# Nanobody swaps against a Cytophagales ASCH domain-containing protein

The target is an ASCH domain-containing protein from Cytophagales, possibly just one domain of it, and the binder is a nanobody (VHH).

Target sequence: MATNKNRVKKYIAESINLEDIYYESILSKTKTTTIRIGYVIFNDITTNLTFNSKPTIKAIIKKLDYSKTFRALDKNDAVNDGYESVDKLKNDLKKYYPDIEDDSPLTIITFLPL

Starting nanobody: QVQLQESGGGLVQAGGSLRLSCKASGITVSSYYMTWYRQAPGKERELVALIKRGGGTTTVDSVKGRFTISRDNVQNTVYLEMNNLKPEDTAVYYCNALTIYSGEEYWGQGTQVTVSS

Here is the predicted structure of the unmutated complex.
């Protein structure tokens, strides 16, 4: 109530933490993006993809796409994120972000393993 | 219209040196992340060296200490100084300009580097 409810989270990321289940798809380049709520900024194009139980993958950031809301995710977004369909992508995003809404702004981060 | 034009490739003996140039027009190289990539026959294109907008550089481990990326903002040109060349450095080298916001990316046509043993 004392907070600014219209403020969208912005933060500077130094690494990208990912679930272990994505490790193999990232290495095989079937998953080339990850999606975050809000506006994620990187100070360095080089970054680390970090996991709970898998080795860290060094990567570069190829693109930061701020143009999409949750509603606007499409099949290309899902395929790039390693999903068969938009519905499966959206269902997993709701698990990671239970408060996500159709107009929630997203950052789609495209990365390239080194 | 944006153009990146590489030059300076050629045939060189192992242990030799080359300097590649990437002349840019339609963009200002200091406003982009400028990168050299290479692609050997039958292999995927790989990043070799990157220079950030603020001038900091990164090189991949396989060429660290041998290759140096630099930038001349007056000539609007990026360089790759390649020393102690090895046959495994044989590839087409590509200049790349990237802004990570909105994914603006430009590629040059490539220049061939061939290192004979």
């Amino acid at each position: 109530m004392a907070t600014n409810k219209n403020r969208v989270k912005k933060y500077i990321a130094e690494s990208i933490n990912l679930e272990d289940i994505y490790y193999e798809s990232i290495l095989s380049k079937t998953k080339t993006t990850t999606i975050r709520i809000g506006y994620v900024i990187f100070n360095d194009i080089t970054t680390n993809l970090t996991f709970n139980s898998k080795p860290t993958i060094k990567a570069i950031i190829k693109k930061l796409d701020y143009s999409k809301t949750f509603r606007a995710l499409d099949k290309n977004d899902a395929v790039n994120d390693g999903y068969e369909s938009v519905d499966k992508l959206k269902n997993d995003l709701k698990k990671y972000y239970p408060d996500i809404e159709d107009d929630s702004p997203l950052t789609i981060i495209t990365f390239l393993p080194l | 219209q944006v153009q990146l034009q590489e030059s300076g490739g050629g045939l060189v003996q192992a242990g030799g040196s080359l300097r590649l140039s990437c002349k840019a027009s339609g963009i200002t190289v200091s406003s982009y992340y400028m990168t050299w990539y290479r692609q050997a026959p039958g292999k995927e294109r790989e990043l070799v060296a990157l220079i950030k907008r603020g001038g900091g550089t990164t090189t991949v481990d396989s060429v660290k200490g041998r290759f140096t990326i630099s930038r001349d903002n007056v000539q609007n040109t990026v360089y790759l100084e390649m020393n102690n060349l090895k046959p495994e450095d044989t590839a087409v080298y590509y200049c790349n300009a990237l802004t990570i916001y909105s994914g603006e990316e430009y590629w040059g046509q490539g220049t061939q580097v061939t290192v004979s043993s």

The site on the target takes in strand residues T46, K58, I60 to L64 and L112, and loop residues K29, D44, I45, Y66 and L114. Numbering is sequential along each chain and follows no antibody scheme.

Nothing here is measured in a lab: structures and outcomes are both computed predictions. Each trial is made from, and compared with, the baseline, meaning the best design so far. All swaps are in the binder.

## Trial 1: T58M

T58 lies in CDR2. Its contacts are unknown, because the starting nanobody cannot be reliably placed on the target. T58M is predicted to leave the nanobody a stronger binder, and the variant becomes the baseline.

M58 rests against target T46 and L114. The longer, flexible methionine plausibly reaches nonpolar surface that threonine cannot.

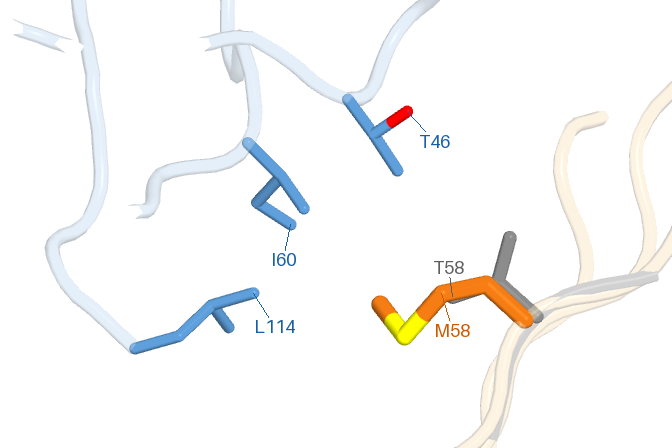
T58M, with the old side chain in gray, the new one in orange, and target T46, I60 and L114 in blue. Only one of the repeated predictions is pictured each time, with dashes for its possible hydrogen bonds; some don't hold up in repeat predictions, and the text doesn't count them.

## Trial 2: K52S/I100N

K52 in CDR2 forms a salt bridge with target D44. I100 in CDR3 nestles among target I45, I61, K62 and L64, and its backbone hydrogen-bonds to that of L64. In the modelled complex, K52S/I100N is a strongly affinity-reducing change, and it is dropped.

The variant has no dependable placement. Losing a charge pair, making a hydrophobic contact polar, or both could be responsible.

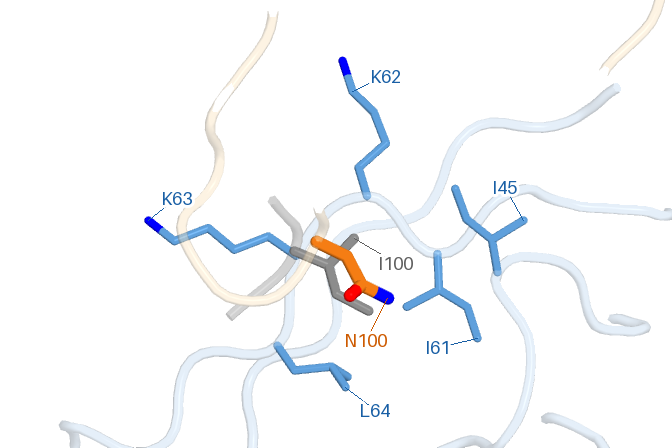
I100N beside target I45, I61, K62, K63 and L64.

## Trial 3: I100N/Y101N

This trial changes I100, in the target's I45 and L64 patch, along with its CDR3 neighbor Y101, which lies against target L64 and Y66. Probably, I100N/Y101N leaves the nanobody binding far less tightly, so the baseline stands.

No clear binding arrangement emerges. Two small amides are likely poor substitutes for an aliphatic chain and an aromatic ring on this surface.

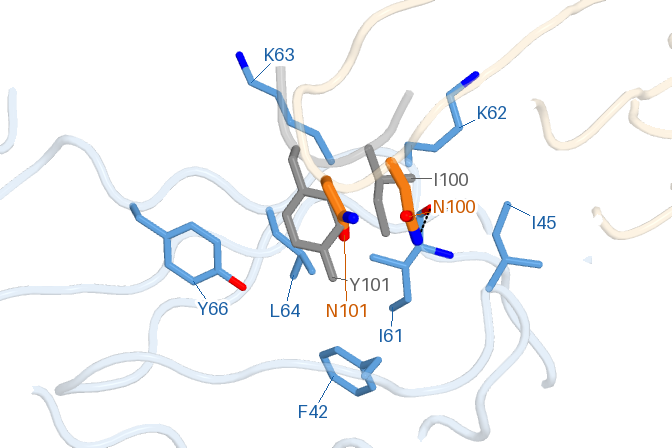
I100N/Y101N with target F42, I45, I61, K62, K63, L64 and Y66.

## Trial 4: T99W/I100S

In CDR3, T99 only grazes target K62, while I100 contacts target I45, I61, K62 and L64. With T99W/I100S, affinity will probably fall sharply, and neither swap is kept.

The new contacts cannot be read with confidence. Serine may cover too little nonpolar surface, in line with the asparagine variants, though the bulky tryptophan could also interfere.

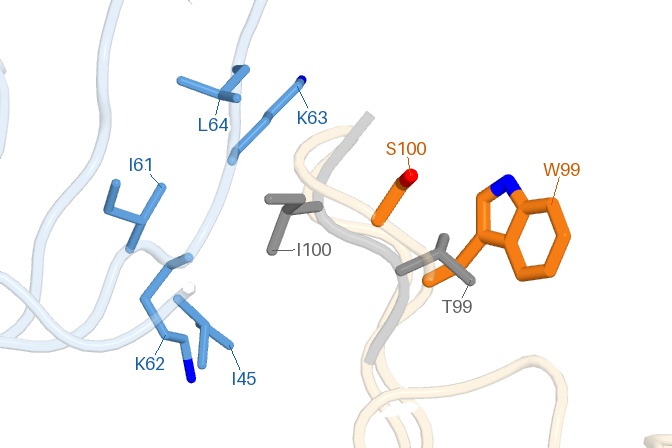
T99W/I100S near target I45, I61, K62, K63 and L64.

## Trial 5: Y33E/L98D

Y33 in CDR1 leans on target I45, and L98 in CDR3 on target K62. Y33E/L98D is predicted to make the nanobody a much weaker binder and is discarded.

The variant finds no convincing position on the target. Carboxylates are costly to strip of water, which may make them unsuitable at these packing positions even with a lysine nearby.

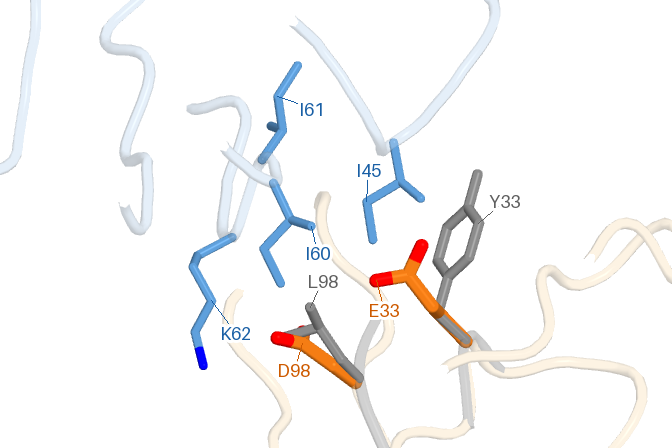
Y33E/L98D with target I45, I60, I61 and K62.

## Trial 6: Y33H/I100L

Y33 and I100 both touch target I45, and I100 also meets target I61, K62 and L64. As computed, Y33H/I100L is an affinity-enhancing change, and both swaps join T58M in the baseline.

H33 keeps the contact with target I45. L100 sits against target F42, D44, I45, I61 and L64, without the backbone hydrogen bond. Binder Y37 trades its hydrogen bond to target K62 for packing, binder E44 loses its salt bridge to target K29, and binder L47 leaves target L114. Retaining a ring and an aliphatic chain may preserve the fit, but these mixed changes do not clearly explain the gain.

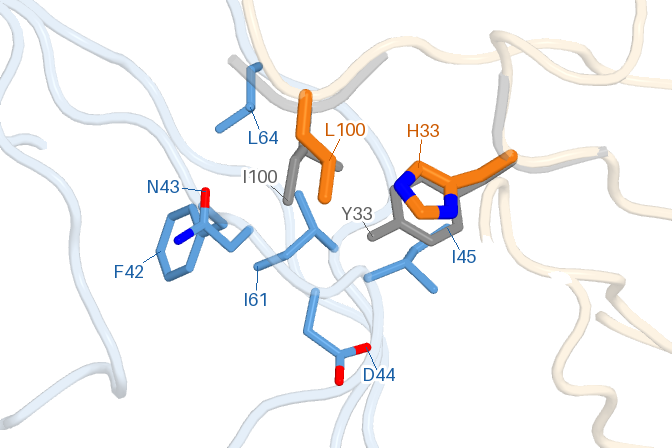
Y33H/I100L among target F42, N43, D44, I45, I61 and L64.

## Trial 7: T35V

T35 in CDR1 makes only glancing contact with target I45. T35V probably leaves the nanobody binding less tightly, so threonine stays.

V35 has no consistent target contact. Binder L50 loses target I45 and I60, and binder Y37 moves from target K62 to L112, although the contacts with target K29 and L114 return. Valine is about the size of threonine, so the missing hydroxyl may matter indirectly, by positioning its neighbors.

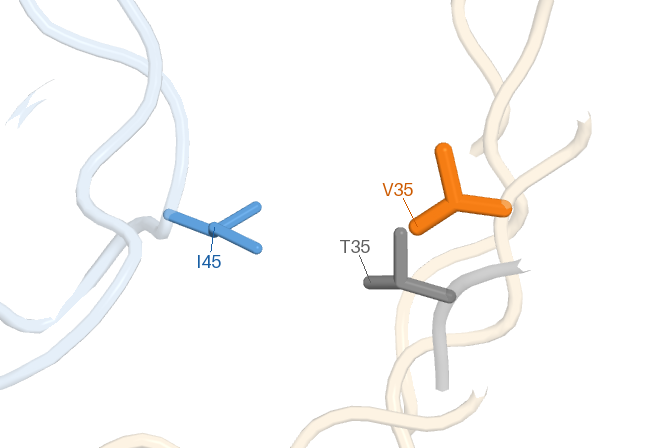
T35V next to target I45.

## Trial 8: G103E

G103 in CDR3 brushes target L64 and Y66. With G103E, affinity is expected to decrease, and the baseline is unchanged.

E103 ends up close to target D65, suggesting repulsion between the two acids. Binder L50 also loses target I45 and I60. New hydrogen bonds, from binder Y37 to target K62 and from binder Y101 to the target F42 backbone, apparently do not compensate.

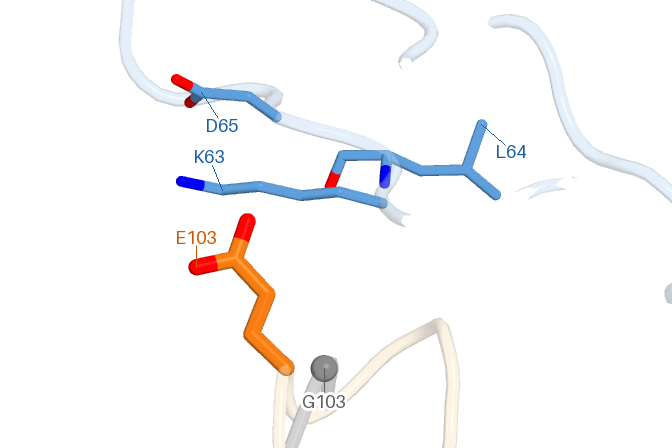
G103E with target K63, L64 and D65.

## Trial 9: L98F/G103D

In this baseline, L98 only skims target I45, I61, K62 and K63, and G103 lightly meets target L64 and Y66. L98F/G103D yields a stronger predicted binder, and both swaps are carried forward.

The nanobody shifts on the target. F98 presses on target I45 and K62, D103 forms a salt bridge with target K63, and L100 gains the backbone hydrogen bond to target L64. The larger ring may fill space that leucine leaves open, while the shorter acid finds a partner that glutamate misses. This trial alone cannot divide the credit.

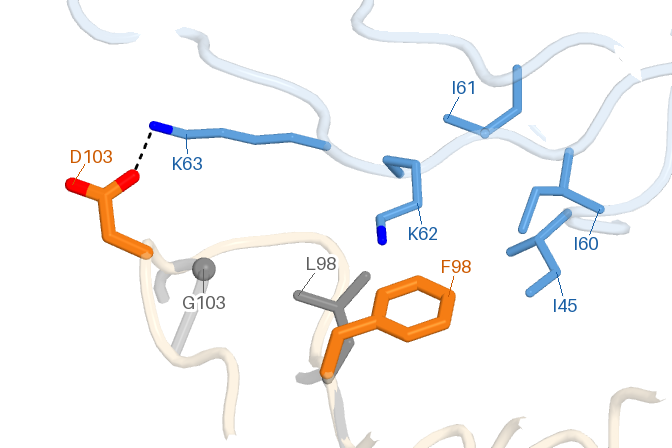
L98F/G103D alongside target I45, I60, I61, K62 and K63.

## Trial 10: N96D/Y101D

N96 in CDR3 just reaches target K62, and Y101 covers target L64 and Y66. N96D/Y101D is modelled as a strongly affinity-reducing change and is not kept.

D96 gains a salt bridge with target K62, but D101 holds no stable contact. The backbone bond to target L64 and the salt bridge to target K63 both disappear. The likely reading is that the tyrosine helps seat CDR3, and a new charge pair cannot replace it.

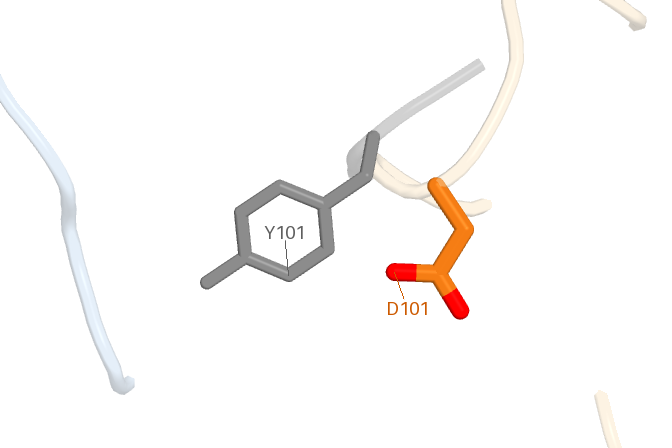
Y101D, with no target residue near enough to be drawn.

## Trial 11: H33Y/F98L

These swaps restore two starting residues. H33 touches target I45, and F98 touches target I45 and K62. Probably, H33Y/F98L leaves the nanobody binding much less tightly, so H33 and F98 remain.

Y33 still meets target I45, but L98 keeps only target K62. Binder K52 moves from target I45 to D44, and the backbone bond to target L64 is lost. Thinner packing around target I45 is a plausible cause, though neither reversal is tested alone.

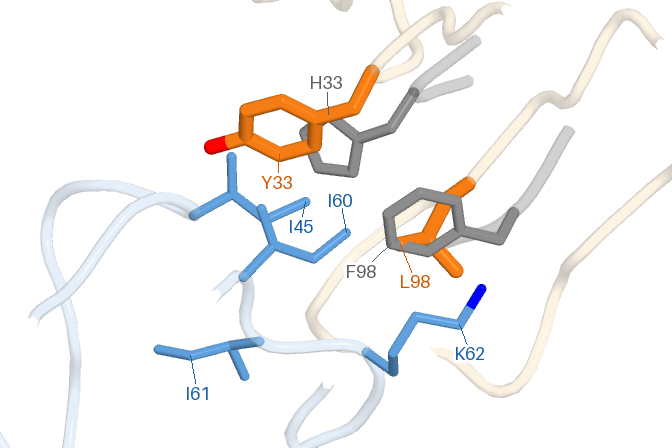
H33Y/F98L with target I45, I60, I61 and K62.

## Trial 12: D103Q

D103 in CDR3 pairs with the positive charge of target K63. With D103Q, affinity will probably decrease, and aspartate is retained.

Q103 lies against target K63 and D65 and hydrogen-bonds to the target L64 backbone, but cannot form a salt bridge. This single swap suggests that the charge pair is worth more than those neutral contacts. Given G103E, the acid's length seems to matter too.

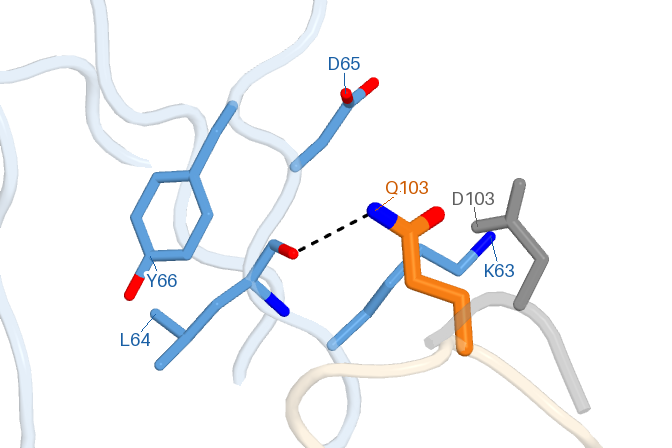
D103Q beside target K63, L64, D65 and Y66.

## Trial 13: F98D

The F98 ring in CDR3 lies against target I45 and K62. F98D is expected to leave the nanobody a far weaker binder, so the baseline holds.

No reliable complex is predicted. This position appears to need nonpolar bulk against the isoleucine and the lysine's carbon chain more than it needs an opposite charge.

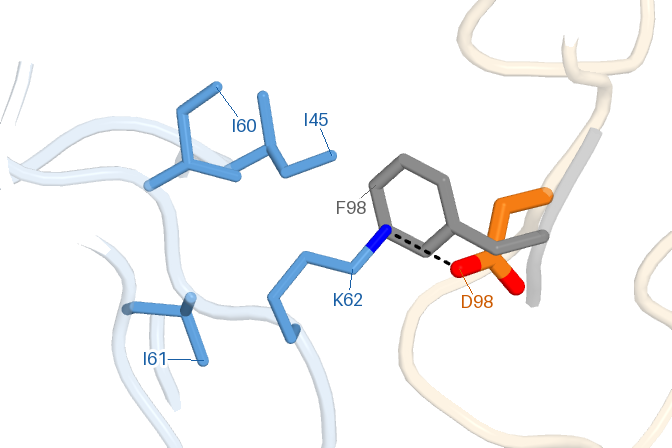
F98D near target I45, I60, I61 and K62.

## Trial 14: T99S/L100I

T99 has marginal contact with target K62. L100 meets target I45, I61 and K62 and makes the backbone bond to target L64. In the predicted complex, T99S/L100I is an affinity-enhancing change, and both swaps enter the baseline.

S99 stays at the fringe of target K62. I100 keeps the backbone bond and exchanges packing on target I61 for L64. Beta-branched isoleucine favors an extended backbone, which might suit this pairing, but the serine may contribute too. The opposite swap at 100 is part of the gain in trial 6, so any preference may depend on context.

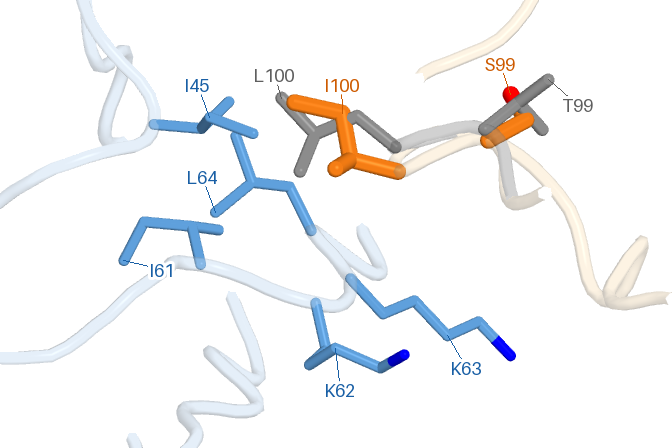
T99S/L100I with target I45, I61, K62, K63 and L64.

## Trial 15: L50F/I100L

L50 in CDR2 touches target I45, and I100 touches target I45, K62 and L64. L50F/I100L probably leaves the nanobody binding far less tightly and is set aside.

F50 spreads over target I45, T46 and I60, and L100 meets target I45, I61 and L64 without the backbone bond. Binder E44 and D61 lose their salt bridges to target K29 and K58, and binder M58 loses target T46. Since earlier baselines tolerate L100, the larger F50 may be prying the surfaces apart, though its effect is not isolated.

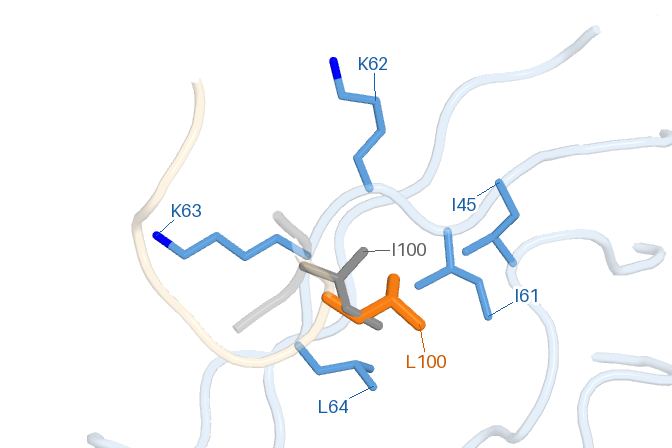
I100L beside target I45, I61, K62, K63 and L64.

## Trial 16: L50T/I100F

L50 and I100 share target I45, with I100 also reaching target K62 and L64. With L50T/I100F, affinity will probably drop steeply, and the baseline stays.

The variant's placement is too uncertain to show contacts. Threonine may be too small and polar at 50, phenylalanine too bulky at 100, or both.

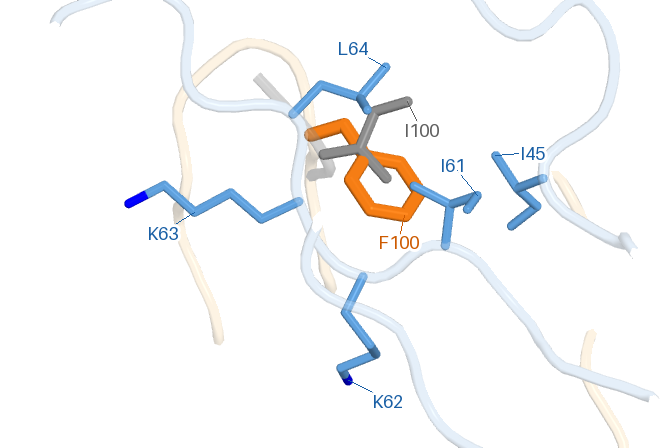
I100F with target I45, I61, K62, K63 and L64.

## Final design: Y33H/T58M/L98F/T99S/G103D

The best design is the baseline from trial 14, in which position 100 is back to its original isoleucine. It has a confidently modelled interface and is predicted to bind far better than the start.

Final nanobody: QVQLQESGGGLVQAGGSLRLSCKASGITVSSYHMTWYRQAPGKERELVALIKRGGGTMTVDSVKGRFTISRDNVQNTVYLEMNNLKPEDTAVYYCNAFSIYSDEEYWGQGTQVTVSS

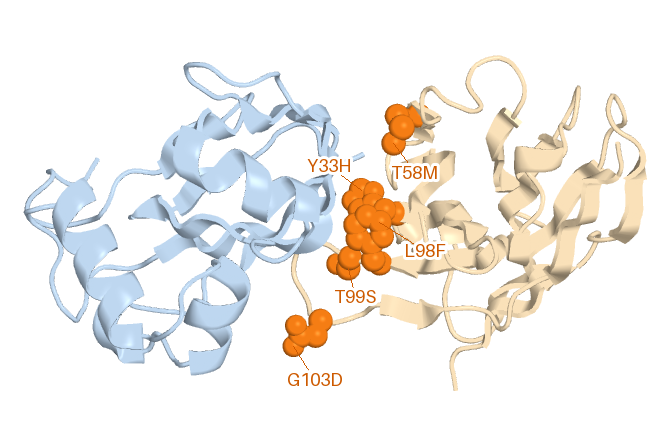
The whole final complex, with the target in pale blue, the binder in pale orange, and side chains that differ from the start as orange spheres.

## What this target wants from a binder

The predictions favor close, largely nonpolar packing around target I45, supplied by binder H33, L50, F98 and I100. They point to a ring at 98 and a medium aliphatic chain at 100, whose backbone pairs with target L64. Beyond this core, they favor aromatic Y101 over target L64 and Y66, and M58 on target T46 and L114. Framework Y37 and L47 add packing on target L112.

The favored design also complements the surrounding charges. Binder E44, D61, D103 and E105 pair with target K29, K58, K63 and K62 respectively, and binder K52 pairs with target D44. Of these, only the bridge from 103 is tested by a single swap.

The predictions argue against aspartate at 98, valine at 35, and glutamate or glutamine at 103. With less certainty, because the swaps come in pairs, they also disfavor small polar residues at 100 and 101 and phenylalanine at 50 or 100. Although the site is rich in lysine, acids are favored only where they reach one without giving up hydrophobic packing or crowding target D65.